The target is a MerR family transcriptional regulator from Bacillota.

Target sequence: MRVKQVAENLGISEHTIRYYDKAGLFPFVARDDNGYRDFSEDDLFWIEFIKCMRQTHMPVSQLKEVAELYDQGSATKSQRQAIFARHKENLLHQKALIEEGLATLENKFKILENE

Starting binder sequence: GEYLEELAEIFKELLDLGGDDDDEEYEELIEEIEEIAENYENLTILVIVVAFEDIMEKVLDYFDEVHDDDDDDDDEIDELIDRFIKLIKKLENQ

Folding the sequences together gives this model.
């Protein structure tokens, strides 16, 4: 399956798929005799997984680490899980910063009301 | 800094390749890019990296929406993507 057909099937822009390829997210995807990427059904699952993880704001460099480990097989499962756990902790940290900022702002609204 | 201004330039070049600058979506993307570049001092490096990676995807989606499947710009787009990836890597290593 060519990149254009993958883009149509998954609702991802063709240039975004090329961006992911250049970023190293497809180390295991085969090439045909002409040097073009030939995406399998398992590769489509992987690209859809990337799309989902990017929607959680997972850094592309962390997804590259996962791709390299995934290419090494099932023995890397714990390492891949640790990368996802690290991403979760980053999101929780950002959530806490936002909550702290909102609390500060709410206090400023109370001060303004008492003027 | 200097890397954030260069990243903003890459996005403006990408948008110019694909877009009509009278387009509302083009202008919204430009504003988003400029807000990140101007407000970076209040953000961690990881948040900045992810924000620009998110914008790259939006810009590439915009390009595909407003541009025919035209091969003439593919070399320029590929060069800009390569520059973006290199700059993100430098920023991550700070």
């Amino acid at each position: 399956m060519r990149v254009k057909q993958v883009a149509e099937n998954l609702g991802i822009s063709e240039h975004t798929i090329r961006y992911y390829d250049k970023a190293g997210l497809f180390p295991f995807v085969a090439r045909d005799d002409n040097g073009y990427r030939d995406f399998s059904e398992d590769d489509l699952f992987w690209i859809e997984f990337i799309k989902c993880m990017r929607q959680t704001h997972m850094p592309v460099s962390q997804l590259k680490e996962v791709a390299e480990l995934y290419d090494q097989g099932s023995a890397t499962k714990s390492q891949r899980q640790a990368i996802f756990a690290r991403h979760k902790e980053n999101l929780l940290h950002q959530k806490a910063l936002i909550e702290e900022g909102l609390a500060t702002l709410e206090n400023k609204f109370k001060i303004l009301e008492n003027e | 800094g200097e890397y954030l201004e260069e990243l903003a330039e890459i996005f403006k070049e990408l948008l110019d390749l694909g877009g009509d600058d009278d387009d509302e979506e083009y202008e919204e993307l430009i504003e988003e890019i400029e807000e990140i570049a101007e407000n970076y001092e209040n953000l961690t490096i990881l948040v900045i990296v992810v924000a620009f990676e998110d914008i790259m995807e939006k810009v590439l989606d915009y390009f595909d929406e407003v541009h025919d499947d035209d091969d003439d710009d593919d070399d320029e787009i590929d060069e800009l993507i390569d520059r973006f990836i290199k700059l993100i890597k430098k920023l991550e290593n700070q």

All structures and binding effects described here were computed, and none has been tested in an experiment.

## Variant 1: Positions 53 and 56

Glu53Arg/Met56Lys sent computed binding sharply down, and the starting design was kept. On the binder's third helix, Glu53 had formed a salt bridge with target Arg54 and a hydrogen bond to the backbone of target Val60, while Met56 rested against target Tyr19. The variant could not be placed reliably on the target, so its contacts are unknown. Facing one arginine with another may have caused repulsion, and a charged lysine may have been a poor substitute for methionine.

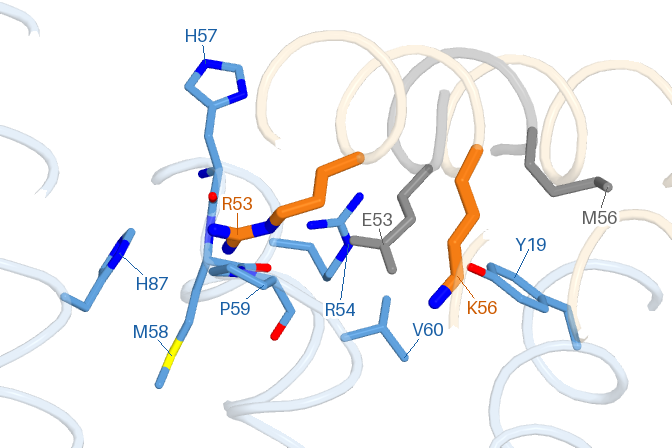
Glu53Arg/Met56Lys laid onto the earlier design's pose near target Tyr19, Arg54 and Val60, with old side chains in gray, new ones in orange and target residues in blue. These views use one predicted model apiece and draw its polar contacts as dashes; some don't hold up in repeat predictions, and the text doesn't count them.

## Variant 2: Positions 50, 53, 61 and 84

Val50Ala/Glu53Tyr/Asp61Pro/Phe84Trp was far inferior to the starting design by the score. Alanine lost Val50's packing against target His57 and Pro59. Tyr53 lay against target Pro59 and Val60 but made neither of the glutamate's polar contacts. Pro61 gave up a hydrogen bond to target Ser13 and may also have strained its helix, while Trp84 still met target Tyr19. With several plausible causes, no single mutation can take the blame.

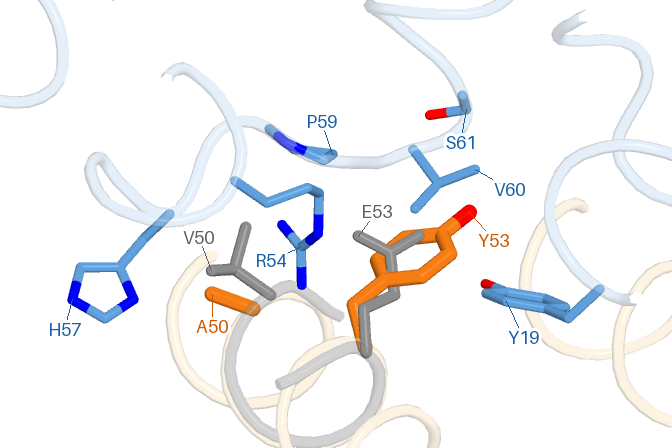
Glu53Tyr and Val50Ala, with target residues including Arg54, His57, Pro59 and Val60.

## Variant 3: Positions 46, 47, 63 and 77

With Leu46Met/Val47Tyr/Phe63Lys/Ile77Gln, the modelled interface deteriorated. Met46 kept the leucine's contacts, but Tyr47 only grazed target Gln94, where valine had packed. Binder Phe63 and Ile77 had both leaned on target His15. Lys63 hardly reached it, although Gln77 stayed in contact and added a hydrogen bond. Nearby, binder Asp64 lost hydrogen bonds to target Ser13 and the backbone of Glu14 and His15, which suggests that the new bond did not make up for a wider disturbance.

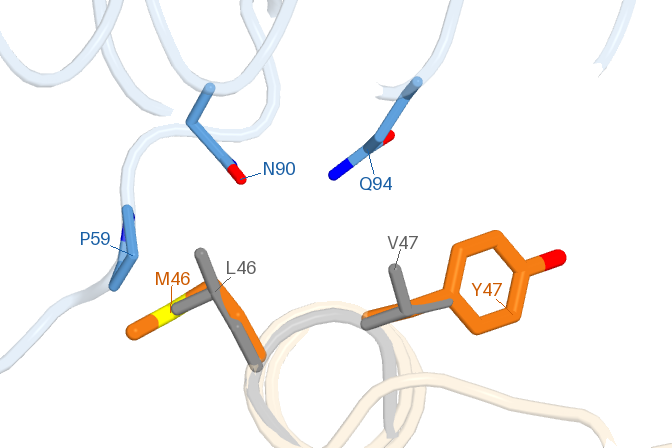
Leu46Met and Val47Tyr beside target Pro59, Asn90 and Gln94.

## Variant 4: Positions 46 and 53

Leu46Thr/Glu53Gln raised computed binding and became the best design so far. Gln53 kept the packing and backbone hydrogen bond with target Val60, as a neutral amide of glutamate's size can, but gave up the salt bridge to target Arg54. Thr46 just brushed target Pro59, whereas leucine had packed against both Pro59 and Asn90. Binder Asp64 also lost its bond to the backbone of target His15. These losses do not explain the gain, but they indicate that the salt bridge at position 53 was dispensable.

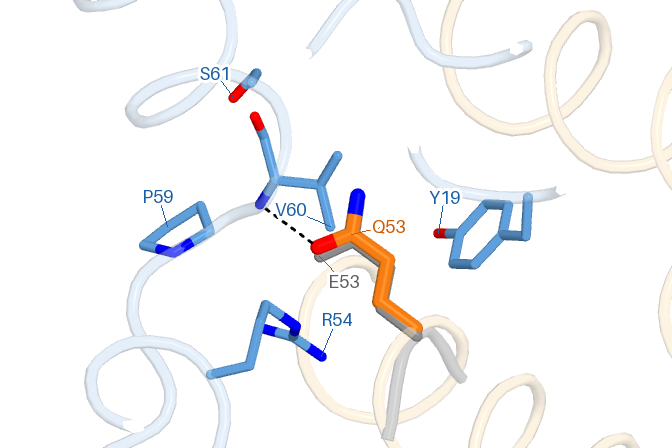
Glu53Gln among target Tyr19, Arg54, Pro59, Val60 and Ser61.

## Variant 5: Positions 5, 11, 26 and 61

Adding Glu5Lys/Phe11Leu/Tyr26His/Asp61Lys improved the modelled interface, and all four mutations were carried forward with Thr46 and Gln53. Binder positions 5, 11 and 26, on the first two helices, had no lasting contact with the target before or after. Asp61 by now only skimmed target Ser13 and Thr16, and lysine did the same. Elsewhere, binder Asp64 recovered its bond to the backbone of target His15, while binder Asp74 lost a hydrogen bond to that histidine. The benefit may have been indirect, perhaps through helix packing or a less negative overall charge.

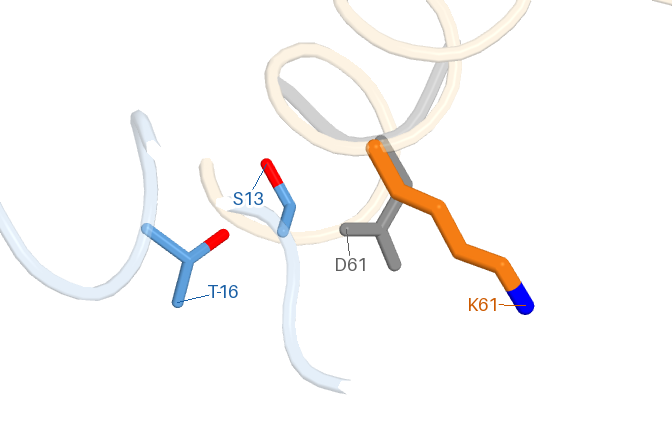
Asp61Lys next to target Ser13 and Thr16.

## Variant 6: Positions 1 and 77

Gly1Ser/Ile77Val left computed binding about where it was, so variant 5 remained the best design so far. The binder's first residue did not engage the target in either form. On the fourth helix, Val77 sat against target His15 as isoleucine had, suggesting that a slightly smaller branched side chain was enough for this contact.

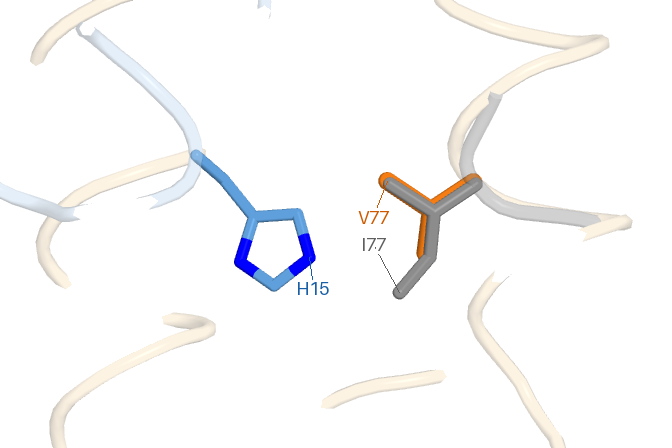
Ile77Val beside target His15.

## Variant 7: Positions 53 and 82

Gln53Leu/Asp82Gln brought a steep fall in computed binding and was dropped. No dependable bound arrangement emerged, so any explanation rests on the old contacts. Leucine's side chain cannot make the hydrogen bond that Gln53 had formed with the backbone of target Val60. Likewise, a neutral glutamine cannot reproduce the salt bridge between binder Asp82 and target Lys22. Either loss, or both, could have mattered.

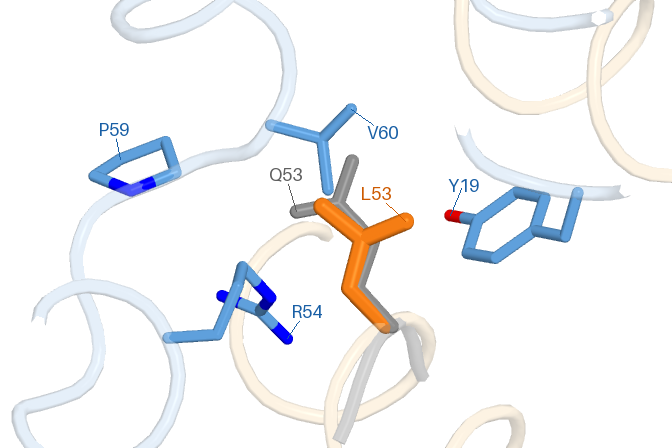
Gln53Leu laid onto the earlier design's pose, with target Tyr19, Arg54, Pro59 and Val60.

## Variant 8: Positions 63 and 76

Phe63Tyr/Glu76Lys was roughly level with the best design so far by the score and was not adopted. Tyr63 preserved an aromatic ring against target His15, and binder Asp74 regained its hydrogen bond to that residue. The charge reversal at binder position 76 involved no stable target contact.

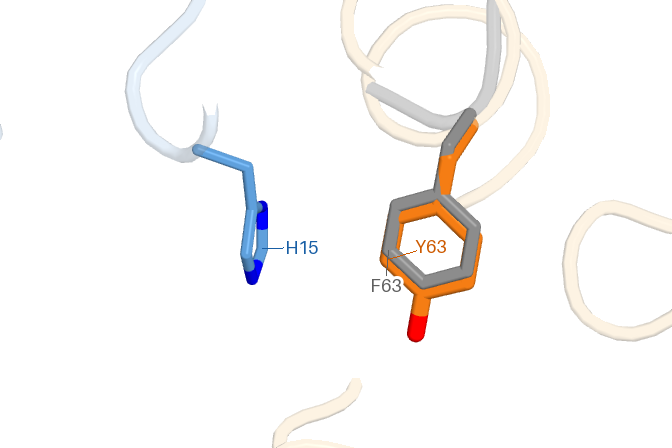
Phe63Tyr next to target His15.

## Variant 9: Positions 60 and 74

After Leu60Gly/Asp74Ala, computed binding went down. Binder Leu60 had packed against target His15 and Tyr19, with a backbone hydrogen bond to target Ser13, and glycine left only glancing contacts. Binder Asp64 also lost hydrogen bonds to target Ser13 and His15, although binder Ile81 picked up packing against target His15 and Arg18. Since Asp74 had been only marginally in contact, the likelier cause was the glycine, which removes hydrophobic surface and tends to loosen helices.

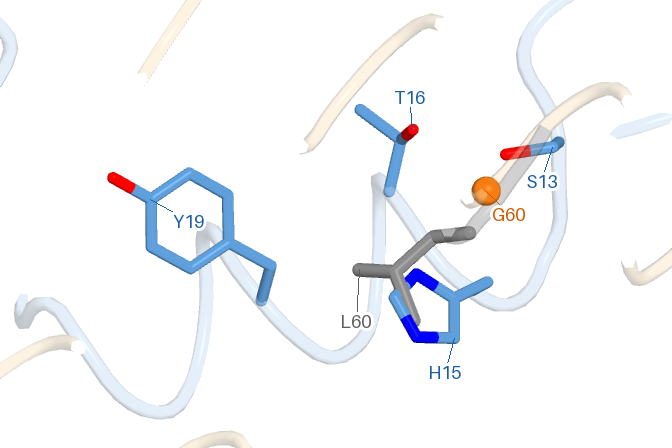
Leu60Gly with target Ser13, His15, Thr16 and Tyr19.

## Variant 10: Positions 78, 82, 84 and 85

Asp78Glu/Asp82Leu/Phe84Tyr/Ile85Glu, all on the binder's fourth helix, made the modelled interface deteriorate badly. The salt bridge to target Lys22 effectively moved, lost at position 82 and gained at 78. Tyr84 retained little of phenylalanine's contact with target Tyr19. Ile85 had covered target Tyr19, Lys22 and Ala23, whereas Glu85 lost the lysine contact and added a hydrogen bond to the tyrosine. This patch probably favors nonpolar packing, since one hydrogen bond seldom repays the cost of pulling a carboxylate out of water.

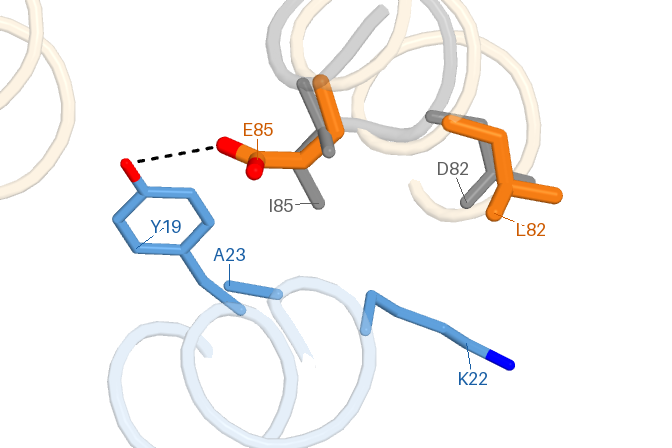
Ile85Glu and Asp82Leu facing target Tyr19, Lys22 and Ala23.

## Variant 11: Positions 50, 64, 81 and 85

Val50Glu/Asp64Glu/Ile81Gly/Ile85Leu proved greatly inferior by the score. Binder Asp64 had hydrogen-bonded to target Ser13 and His15 and to the backbone of Glu14 and His15. These residues lie at the start of a helix, where exposed backbone NH groups suit a carboxylate. Glu64, one carbon longer, merely packed against Ser13, hinting that reach mattered as well as charge.

Gly81 surrendered nearly all of isoleucine's packing against target Tyr19 and Lys22, while Leu85 preserved its predecessor's contacts. Glu50 lost contact with target His57 but gained a salt bridge to target Arg54 and a bond to the backbone of target Val60, as binder Gln53 switched its own bond to target Tyr19. The new contacts evidently did not offset the losses.

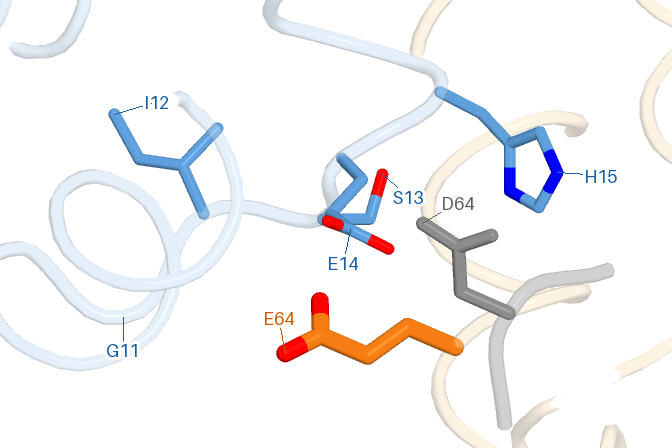
Asp64Glu beside the target stretch from Gly11 to His15.

## Variant 12: Positions 13, 53, 63 and 77

Glu13Asp/Gln53Asp/Phe63Tyr/Ile77Val made no appreciable difference to computed binding, and variant 5 stayed in place. Asp53 kept the packing and backbone hydrogen bond with target Val60 and added a bond to target Tyr19. Glutamate, glutamine and aspartate had thus all been able to engage that backbone. Tyr63 and Val77 again met target His15, and binder position 13 stayed out of the interface.

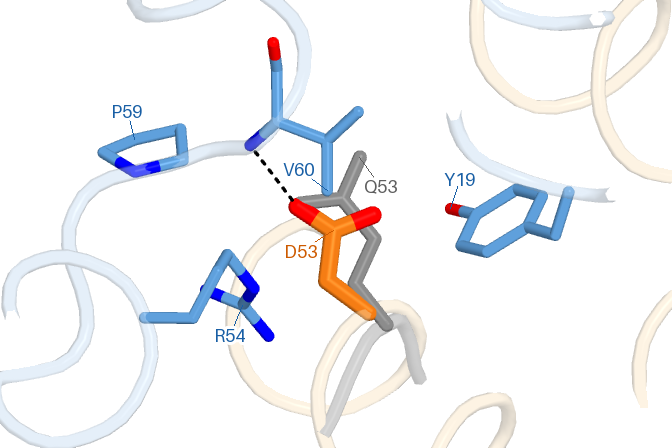
Gln53Asp among target Tyr19, Arg54, Pro59 and Val60.

## Variant 13: Positions 45 and 72

With Ile45Leu/Asp72Glu, computed binding held steady, and neither mutation was kept. Both were conservative swaps, on the binder's third and fourth helices respectively, and neither the old nor the new side chains made a persistent target contact.

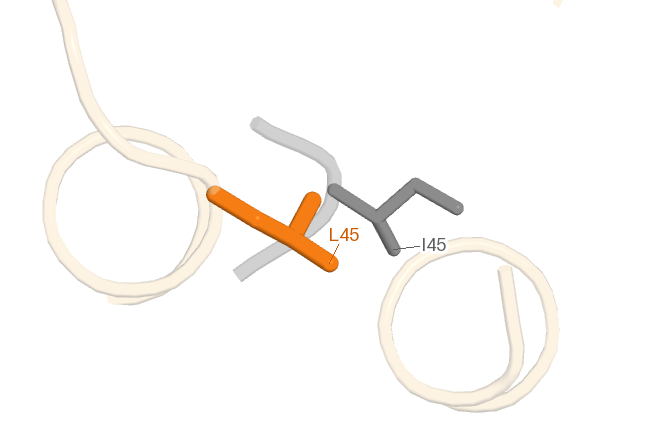
Ile45Leu, with no target residue close enough to be drawn.

## Variant 14: Positions 37 and 56

Ala37Met/Met56Leu was about equal to the best design so far by the score and did not replace it. Leu56 took over methionine's packing against target Tyr19, so either nonpolar side chain seemed to suit the ring. Position 37, on the binder's second helix, remained outside the interface. The hydrogen bond from binder Asp74 to target His15 reappeared without evident benefit.

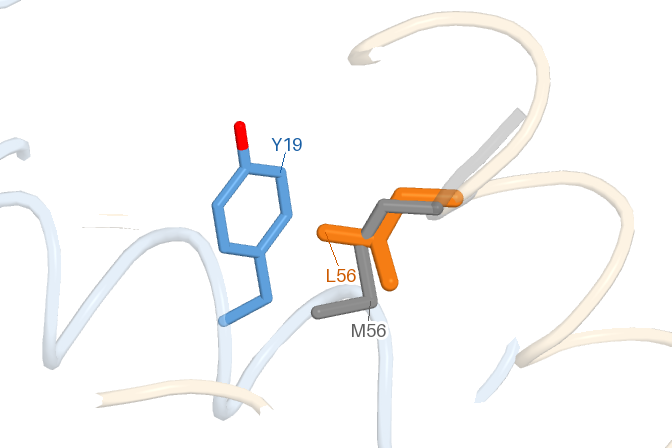
Met56Leu next to target Tyr19.

## Variant 15: Positions 62 and 63

Tyr62Phe/Phe63Tyr neither improved nor weakened the modelled interface noticeably, and was set aside. The pair effectively moved a hydroxyl group between neighboring binder rings. Position 62 had no regular target partner either way, and position 63 went on packing against target His15, consistent with the ring mattering more than the hydroxyl.

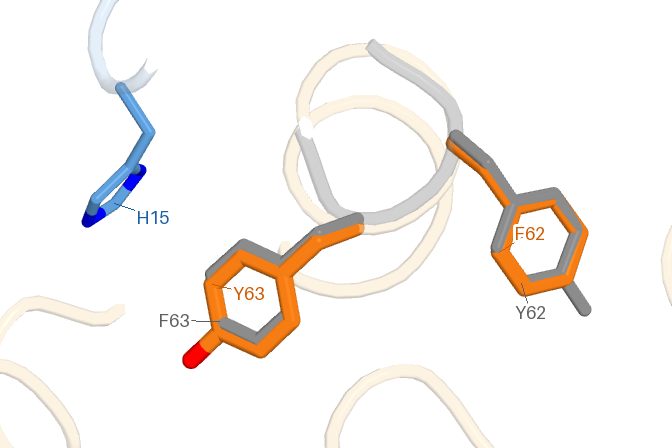
Phe63Tyr and Tyr62Phe with target His15.

## Variant 16: Positions 67 and 76

His67Asn/Glu76Lys left computed binding essentially unchanged and was not carried forward. Neither binder position, 67 in a loop or 76 on the fourth helix, had sustained contact with the target before or after, which probably explains the indifference.

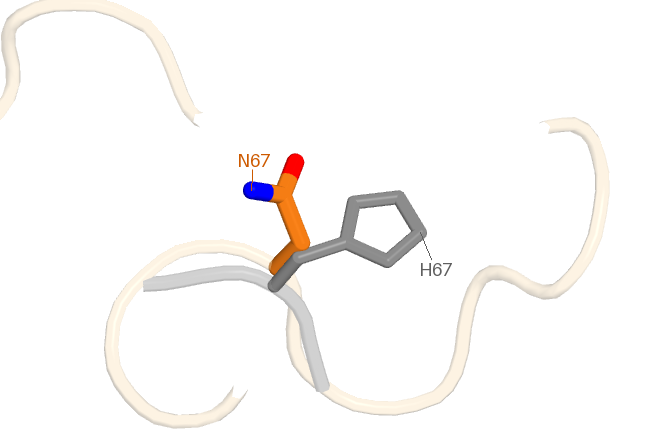
His67Asn, with no target residue near enough to show.

## Variant 17: Positions 56, 57, 64 and 84

Met56Tyr/Glu57Gly/Asp64Tyr/Phe84Lys drove computed binding far down, and the variant had no trustworthy placement on the target. Binder Glu57 had packed against target Tyr19, Tyr20 and Arg54, with a hydrogen bond to Tyr20 and a salt bridge to Arg54. Glycine has no side chain to do that work. Tyr64 replaced the carboxylate at the start of the target helix, while Tyr56 added bulk and Lys84 added charge at positions that had rested on target Tyr19. Any of these could have contributed.

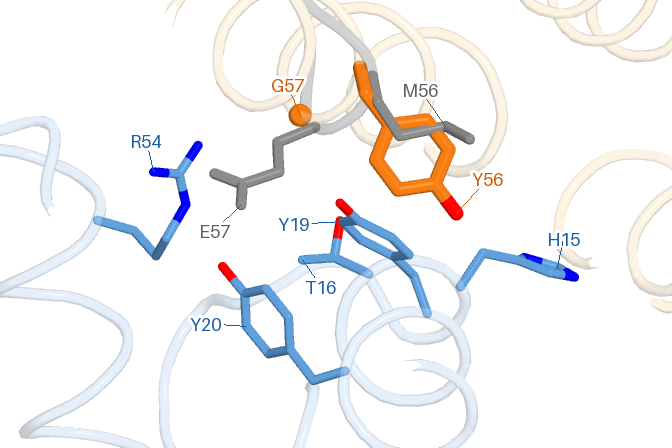
Glu57Gly and Met56Tyr laid onto the earlier design's pose, with target His15, Thr16, Tyr19, Tyr20 and Arg54.

## The final design

The best design overall was variant 5, carrying Glu5Lys/Phe11Leu/Tyr26His/Leu46Thr/Glu53Gln/Asp61Lys. Its computed binding was far above that of the starting design, and its interface was predicted with confidence.

Final binder sequence: GEYLKELAEILKELLDLGGDDDDEEHEELIEEIEEIAENYENLTITVIVVAFQDIMEKVLKYFDEVHDDDDDDDDEIDELIDRFIKLIKKLENQ

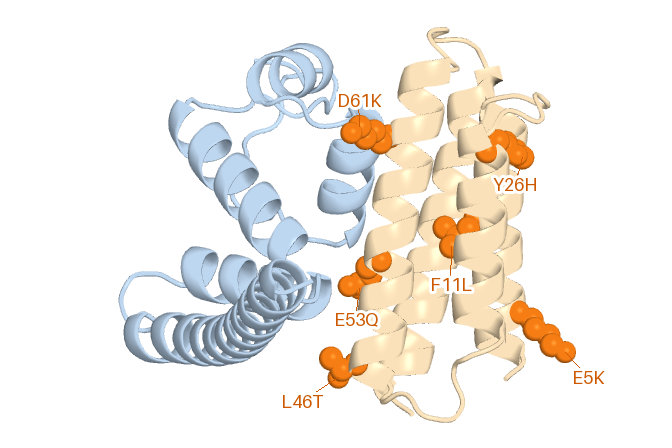
The whole final complex, with the target in pale blue, the binder in pale orange and side chains that differ from the start as orange spheres.

## What this target wants from a binder

The predictions favor a nonpolar face, built from the binder's third and fourth helices, around target His15 and Tyr19. Binder Leu60 touched both rings. His15 accepted phenylalanine or tyrosine at binder position 63 and isoleucine or valine at 77. Tyr19 accepted methionine or leucine at 56, alongside binder Ile81, Phe84 and Ile85. Further along, binder Val50 covered target His57 and Pro59.

Around that face, the predictions favor well-placed polar groups: a short carboxylate at binder position 64 for target Ser13 through His15, acidic residues at 54 and 57 for target Arg54, and an aspartate at 82 for target Lys22. Binder Glu92 added a hydrogen bond to target Ser61, though neither it nor Asp54 was ever varied. Position 53 was best served by a side chain that bonded to the backbone of target Val60, such as glutamine or aspartate.

The changes to avoid are those seen when computed binding fell: arginine, leucine or tyrosine at binder position 53, larger side chains at 64, glycine at 57, 60 or 81, and charges at the packing positions 50, 56, 63, 84 and 85. Each came with other mutations, so these warnings are inferences from combinations. An extra hydrogen bond or salt bridge did not rescue the variants that disrupted the central packing.